The target is a CdiI immunity protein domain-containing protein from Bacillus.

Target sequence: MIEIEVSDSVFGFLGGYFHQDIDSPESALDEYLEEIPKEEQETDIAALKDFINSDYSDEEKNDFIDEAADGVDIRSYGVSPLVWLEQVIQKIEKNIETL

Starting minibinder: SEVERKIKPIRKFLFETFNELKKKYGKISRQEMQKLGREKFKEFEEKYKGWGFKEKIRKKIRRIFYFLGAMPFSNPEAEEKLESNIEILKKAMQ

This is the structural model for those sequences.
């Protein structure tokens, strides 16, 4: 039950902030960090961490991330979708420490 | 203010979109939901094309509509997430 909500929250984060018409993943993340309140950033990373730590295989997680961030060719940045999402989480965590 | 005059109809349109998508949530695919979010933004743009939104503001409105297409409507906080995005938009318009 909670895992279903986590999956939907992760889809919402990825599809909402990394949608088909962003200028770049870097600029989209910078806008998120600047505009989204600290409390919401904390909630988002909790959901992202639950997803990364879930029982799904790496391949299933990678496919989900690719589907949700539907306008971004994540792998053109030289990393797997899972590794990219881990980097996103680390950047959000670092930003929260400065808020 | 001009911002308050514009934010009211924008908010109404966004909540109507929220409610429409919520009714379909779980009944159609995630991809169809995302498509509907994009289509509602195009509808919004056509309706309000005379307002001449700055590109920065237009992009924030687009983000909200695309977020509505991806939103976890099963989450009890879904409405609060929409309200948060509307507040971000309102601040950017000032």
């Amino acid at each position: 039950m909670i895992e279903i909500e986590v999956s939907d929250s992760v889809f919402g984060f990825l599809g909402g902030y990394f949608h088909q018409d962003i200028d770049s993943p870097e600029s989209a993340l910078d806008e998120y960090l600047e505009e989204i309140p600290k409390e919401e950033q904390e909630t988002d990373i909790a959901a992202l961490k639950d997803f990364i730590n879930s029982d799904y295989s790496d391949e299933e997680k990678n496919d989900f991330i690719d589907e949700a961030a539907d306008g971004v060719d994540i792998r053109s940045y030289g990393v797997s979708p899972l590794v990219w999402l881990e980097q996103v989480i680390q950047k959000i965590e670092k930003n929260i420490e400065t808020l | 203010s001009e911002v308050e005059r514009k934010i009211k109809p924008i908010r109404k349109f966004l909540f109507e979109t929220f409610n429409e998508l919520k009714k379909k949530y779980g009944k159609i695919s995630r991809q169809e939901m995302q498509k509907l979010g994009r289509e509602k933004f195009k509808e919004f743009e056509e309706k309000y094309k005379g307002w001449g939104f700055k590109e920065k503001i237009r992009k924030k409105i687009r983000r909200i509509f695309y977020f509505l297409g991806a939103m976890p409507f099963s989450n009890p906080e879904a409405e609060e997430k929409l309200e948060s995005n509307i507040e971000i938009l309102k601040k950017a318009m000032q």

All structures and binding outcomes here are computed predictions, with no measurements behind them.

Would you estimate that A70T improves, impairs or maintains binding relative to the starting design, our first reference? It likely impairs it. A70, on binder helix 3, nestles against target F11, G12 and G15. Threonine keeps these neighbors and adds a hydrogen bond to the G12 backbone, but its branched side chain probably crowds this close approach.

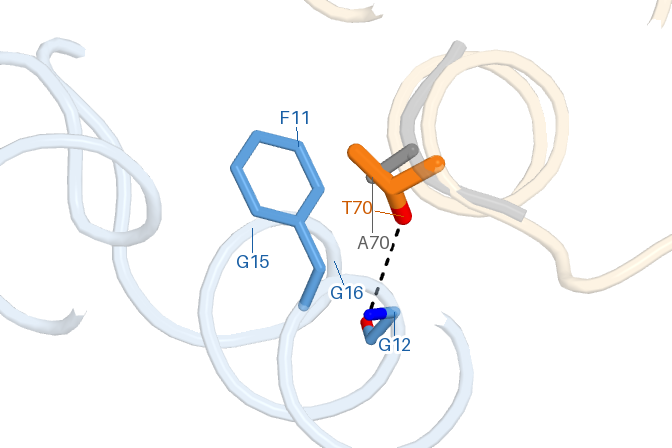
A70T beside target F11, G12, G15 and G16, with the old side chain gray, the new one orange and target residues blue. In every panel, a dashed line is a polar contact in that particular model; only those that persist from model to model count as bonds in the text.

Does F67Y give the target a stronger partner than the reference? No, the prediction is an equivalent one. Either ring reaches from helix 3 to lie over target G12 and G16, where the absence of side chains leaves a flat surface. Elsewhere, binder K81 loses its salt bridge to target D44. The reference is unchanged.

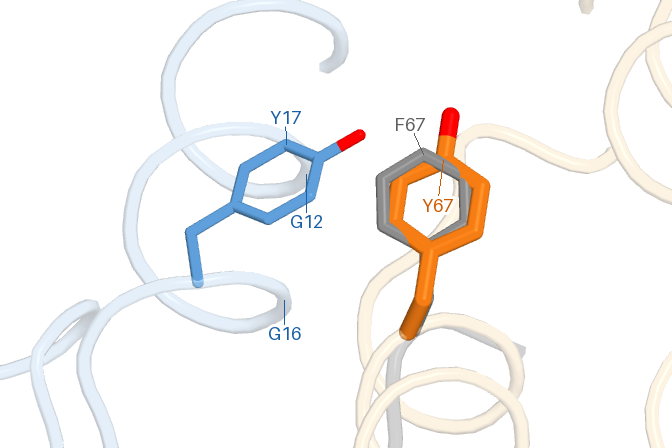
F67Y with target G12, G16 and Y17.

If A70K+N85D went into the binder, would the complex be more or less stable? Far less stable, by prediction, and the mutant cannot be placed reliably on the target. A long, charged lysine probably fits poorly where alanine meets target F11, G12 and G15. However, binder N85, which grazes target Y17 from helix 4, changes too, so neither mutation can be blamed alone.

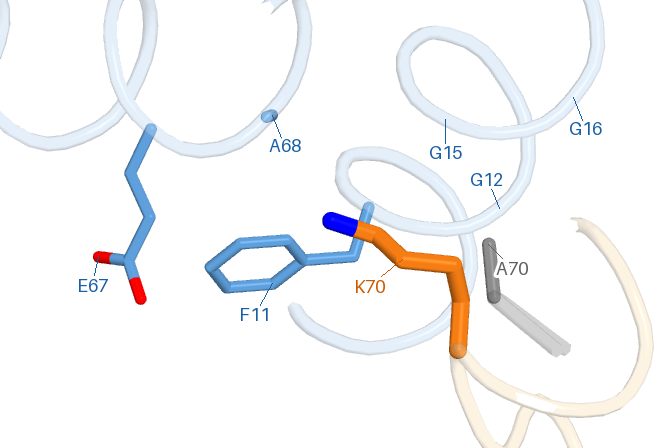
A70K among target F11, G12, G15, G16, E67 and A68.

Should Q34M be considered a gain-of-binding mutant? No, its predicted effect is neutral, and it is not kept. On helix 2, methionine rests against target F11 as the similarly long glutamine does. Binder Q31 gains a hydrogen bond to the backbone of target E67, while binder A70 loses touch with F11.

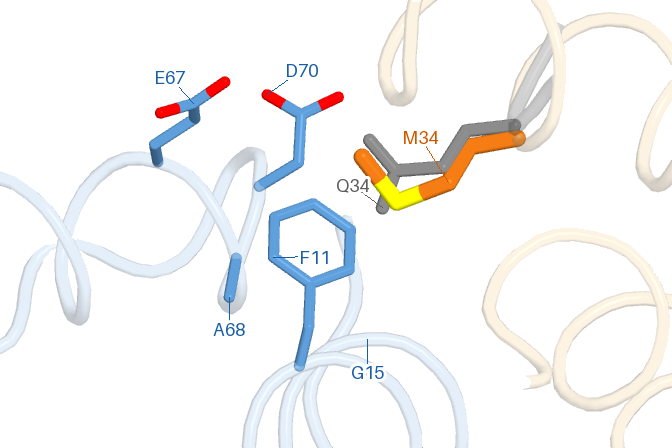
Q34M near target F11, G15, E67, A68 and D70.

Which better describes R62W: a stronger binder than the reference, or a weaker one? A weaker one, as modelled. R62, on helix 3, hydrogen-bonds to the backbone of target D21, whereas tryptophan only leans against that residue. The binder shifts, perhaps to accommodate the bulky ring, and its R38, F67 and S84 lose contacts with target D70, G12 and E40, respectively.

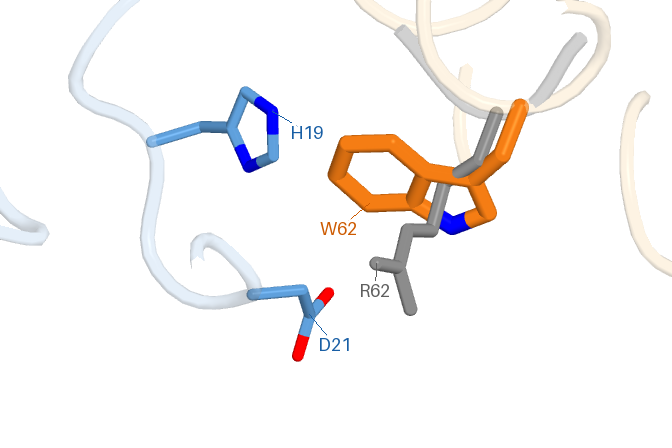
R62W beside target H19 and D21.

Does A70E outperform the reference at binding? No, it is predicted to underperform badly. No dependable bound arrangement emerges, so there are no new contacts to inspect. The snug site against target F11, G12 and G15 probably offers neither room for glutamate nor a partner for its charge.

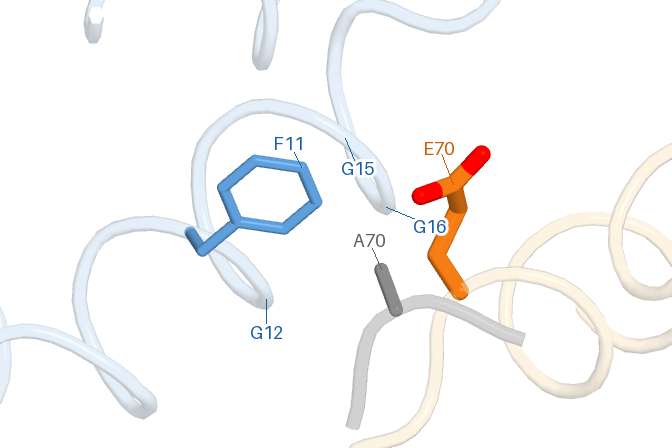
A70E with target F11, G12, G15 and G16.

Is S74R likely to improve, impair or maintain binding? It likely maintains it, and the reference stands. S74, in a binder loop, hydrogen-bonds to target D8, while arginine finds no lasting partner despite the nearby acid. That hydrogen bond therefore seems dispensable here.

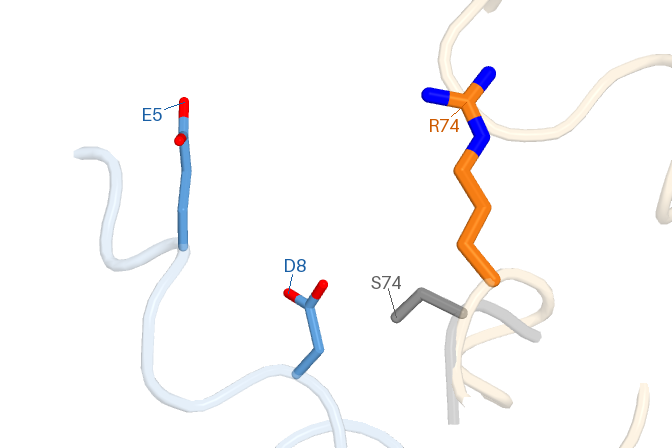
S74R near target E5 and D8.

Would Q34N offer the target a stronger partner than the reference? No, a weaker one is predicted. Asparagine still touches target F11, so the contacts do not explain the drop. Since glutamine and methionine perform alike, the shorter side chain may cover the ring less well.

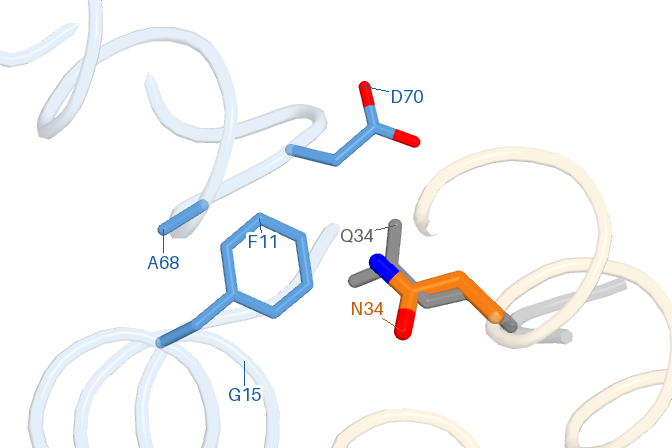
Q34N beside target F11, G15, A68 and D70.

With A70L in the binder, would the complex be more or less stable? It is computed to be less stable. Leucine touches target F11 and G15 but no longer G12, and binder Q34, P72 and S74 lose contacts with target F11, S9 and D8, respectively. Even a nonpolar replacement fares poorly, which suggests that size is a problem in itself.

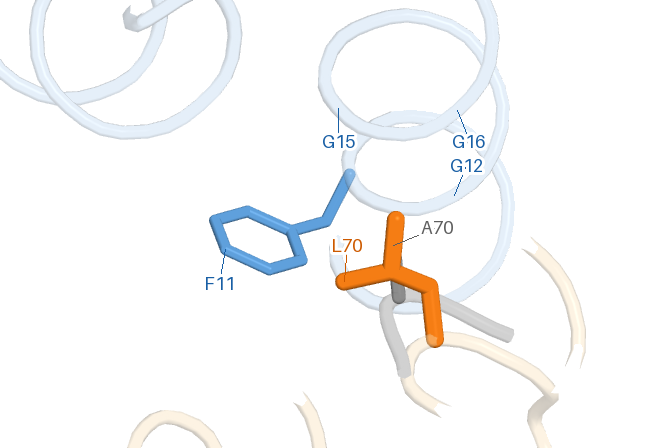
A70L with target F11, G12, G15 and G16.

Does K24L+N85Q count as a gain-of-binding mutant? Yes, it is predicted to gain binding, and it becomes the reference. Glutamine, one methylene longer than asparagine, turns a glancing touch on target Y17 into a hydrogen bond. Position 24, on helix 1, has no persistent target contact with either residue. Binder F67 and I88 lose contacts with target G12 and I36, respectively. The new bond is a plausible cause, but neither mutation is tested alone.

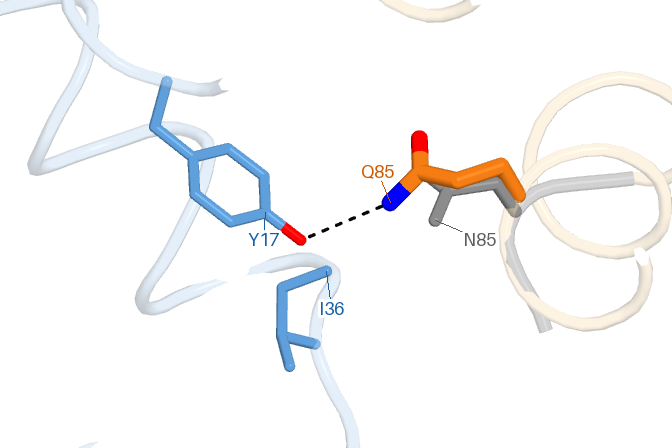
N85Q beside target Y17 and I36.

Is Q34M, made in this new reference, a stronger binder or a weaker one? Neither; it is expected to bind equivalently, so glutamine stays. Methionine now reaches target D70 as well as F11, but the added contact brings no evident benefit.

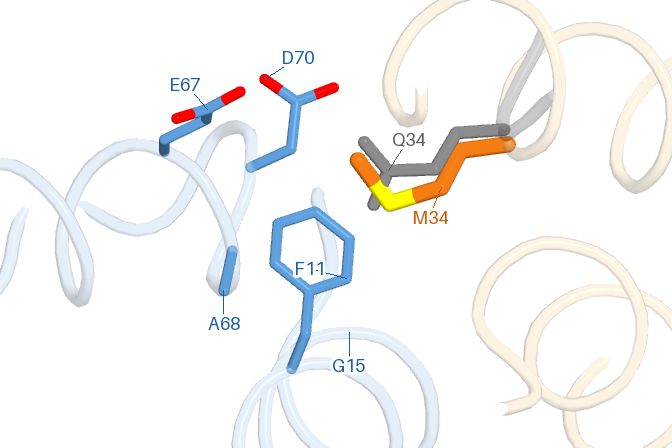
Q34M with target F11, G15, E67, A68 and D70.

Does Y25F bind better than the reference? No, they are predicted to perform alike, and tyrosine stays. Removing the hydroxyl costs this loop residue its hydrogen bond to target D8 and leaves it without a regular contact. As with binder S74, one hydrogen bond to D8 appears expendable.

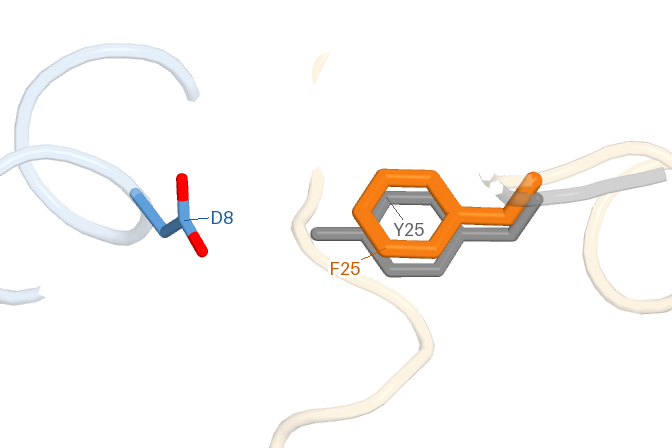
Y25F near target D8.

Would you expect Q85H to improve, impair or maintain binding? It likely maintains it. Histidine preserves the hydrogen bond to target Y17 and also rests against that residue. Glutamine is retained, though the tie suggests that either polar side chain can do this job.

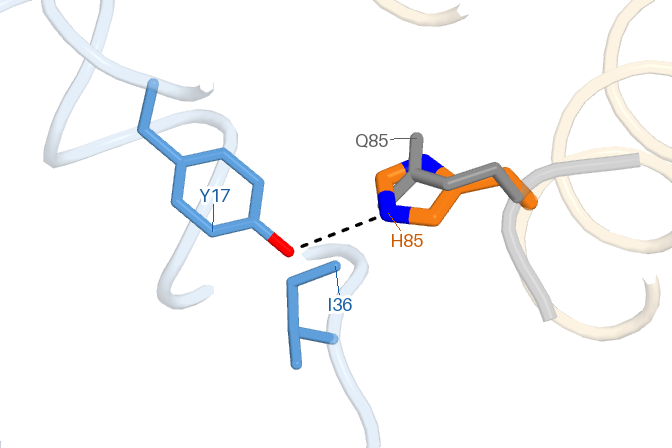
Q85H with target Y17 and I36.

Does F67Y, added on top of K24L+N85Q, give the target a stronger partner? Yes, a stronger one is predicted, and it becomes the reference. In this background phenylalanine touches target G16 and Y17, whereas tyrosine lies across G12 and G16. Regaining G12 may be what helps, which would fit the earlier neutral result, where phenylalanine already covers both glycines.

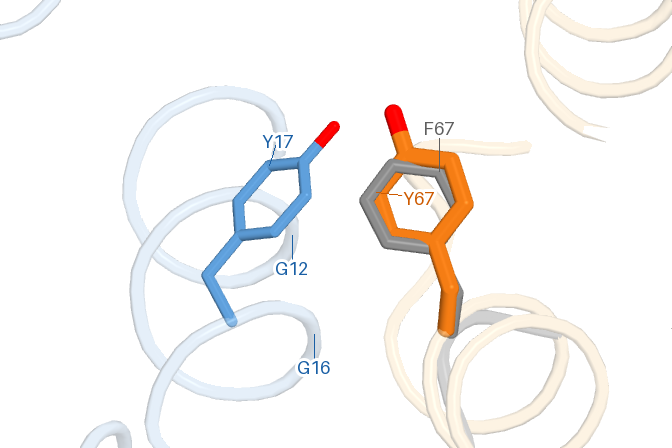
F67Y beside target G12, G16 and Y17.

Would E80K make the complex more or less stable? More stable, as modelled, and the mutation is carried forward. Neither residue at this helix 4 position holds a contact with the target. Elsewhere, binder Y25 and S74 settle against target D8 and I4, respectively, and binder R30 regains a hydrogen bond to target S7. Replacing a negative charge with a positive one may suit this acidic target at a distance.

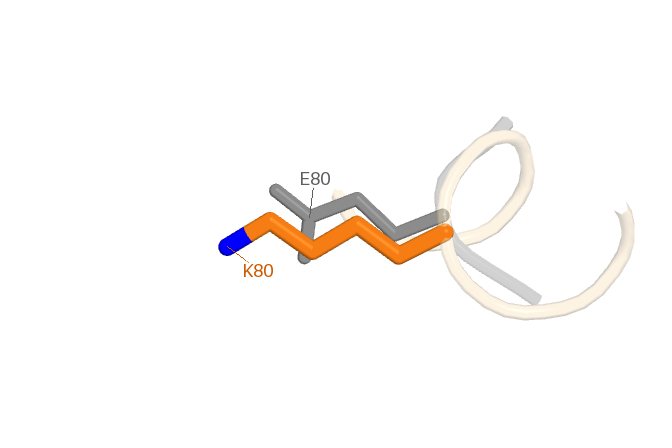
E80K, with no target residue close enough to be drawn.

Should R30H+R62Q be regarded as a gain-of-binding mutant? No, it is predicted to lose binding. On helix 2, histidine still meets target F11 but lacks arginine's salt bridge to D8 and hydrogen bond to S7. Glutamine at binder position 62 gives up target D21, including the backbone hydrogen bond, and touches H19 instead. Either loss could matter, and their shares cannot be separated.

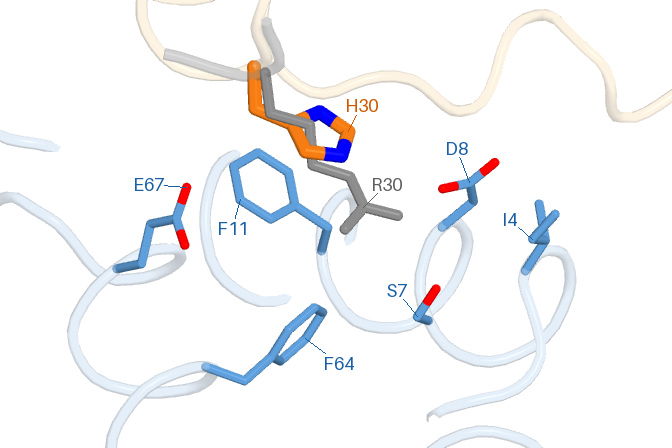
R30H among target I4, S7, D8, F11, F64 and E67.

Is R63Y better described as a stronger binder than the reference, or a weaker one? A much weaker one, by prediction. R63, on helix 3, lies along target Y17 and forms salt bridges with target E31 and E35. Tyrosine contacts target G16 and Y17 and hydrogen-bonds to the latter, but both salt bridges vanish. Other contacts come and go, yet the lost charge pairing is the likeliest cause.

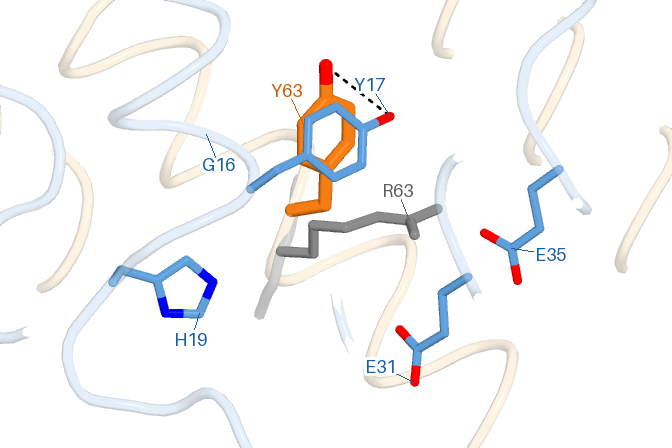
R63Y with target G16, Y17, H19, E31 and E35.

Does Y67F outperform the reference at binding? No, it is expected to underperform. Without the hydroxyl, the ring trades target G12 for Y17 while keeping G16. Binder Y25 no longer presses against target D8, and binder S74 loses target I4 and D8. This reversal supports the value of tyrosine in this background.

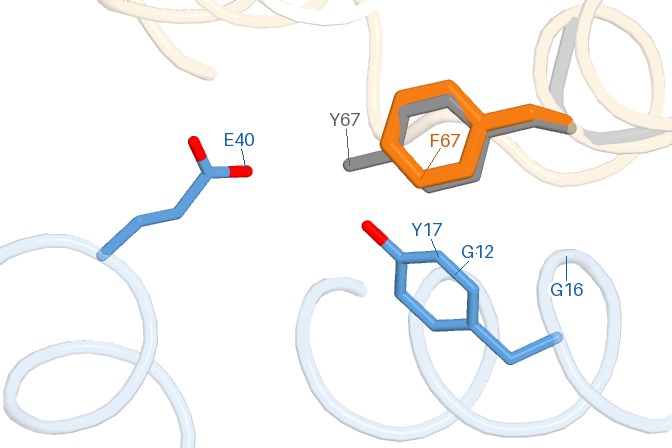
Y67F beside target G12, G16, Y17 and E40.

The best design overall is K24L+F67Y+E80K+N85Q, which is predicted to bind far better than the start and has a confidently modelled interface.

Its sequence: SEVERKIKPIRKFLFETFNELKKLYGKISRQEMQKLGREKFKEFEEKYKGWGFKEKIRKKIRRIFYYLGAMPFSNPEAEKKLESQIEILKKAMQ

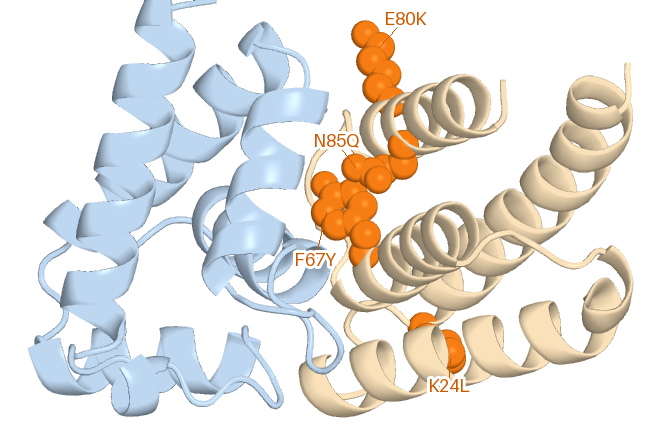
The whole final complex, with the target pale blue, the binder pale orange and side chains that differ from the start as orange spheres.

The predictions favor a binder whose helix 3 fits closely over target F11, G12, G15 and G16, with a small alanine at position 70 and an aromatic ring at 67, preferably tyrosine in the final background. They favor arginine at binder 63 for target E31 and E35, at 62 for the D21 backbone and, less certainly, at 30 for S7 and D8. Binder position 34 suits glutamine or methionine against target F11, and 85 suits glutamine or histidine bonded to target Y17.

Around this center, the modelled interface sets binder Y66 against target H19 and D21, and binder lysines 59, 60 and 81 against target acids, though none of these is varied. Lysine is also preferred to glutamate at binder 80, while the individual hydrogen bonds from 25 and 74 appear optional. The changes to avoid, by prediction, are bulk or charge at 70, a shorter amide at 34, and aromatic rings in place of the arginines at 62 and 63.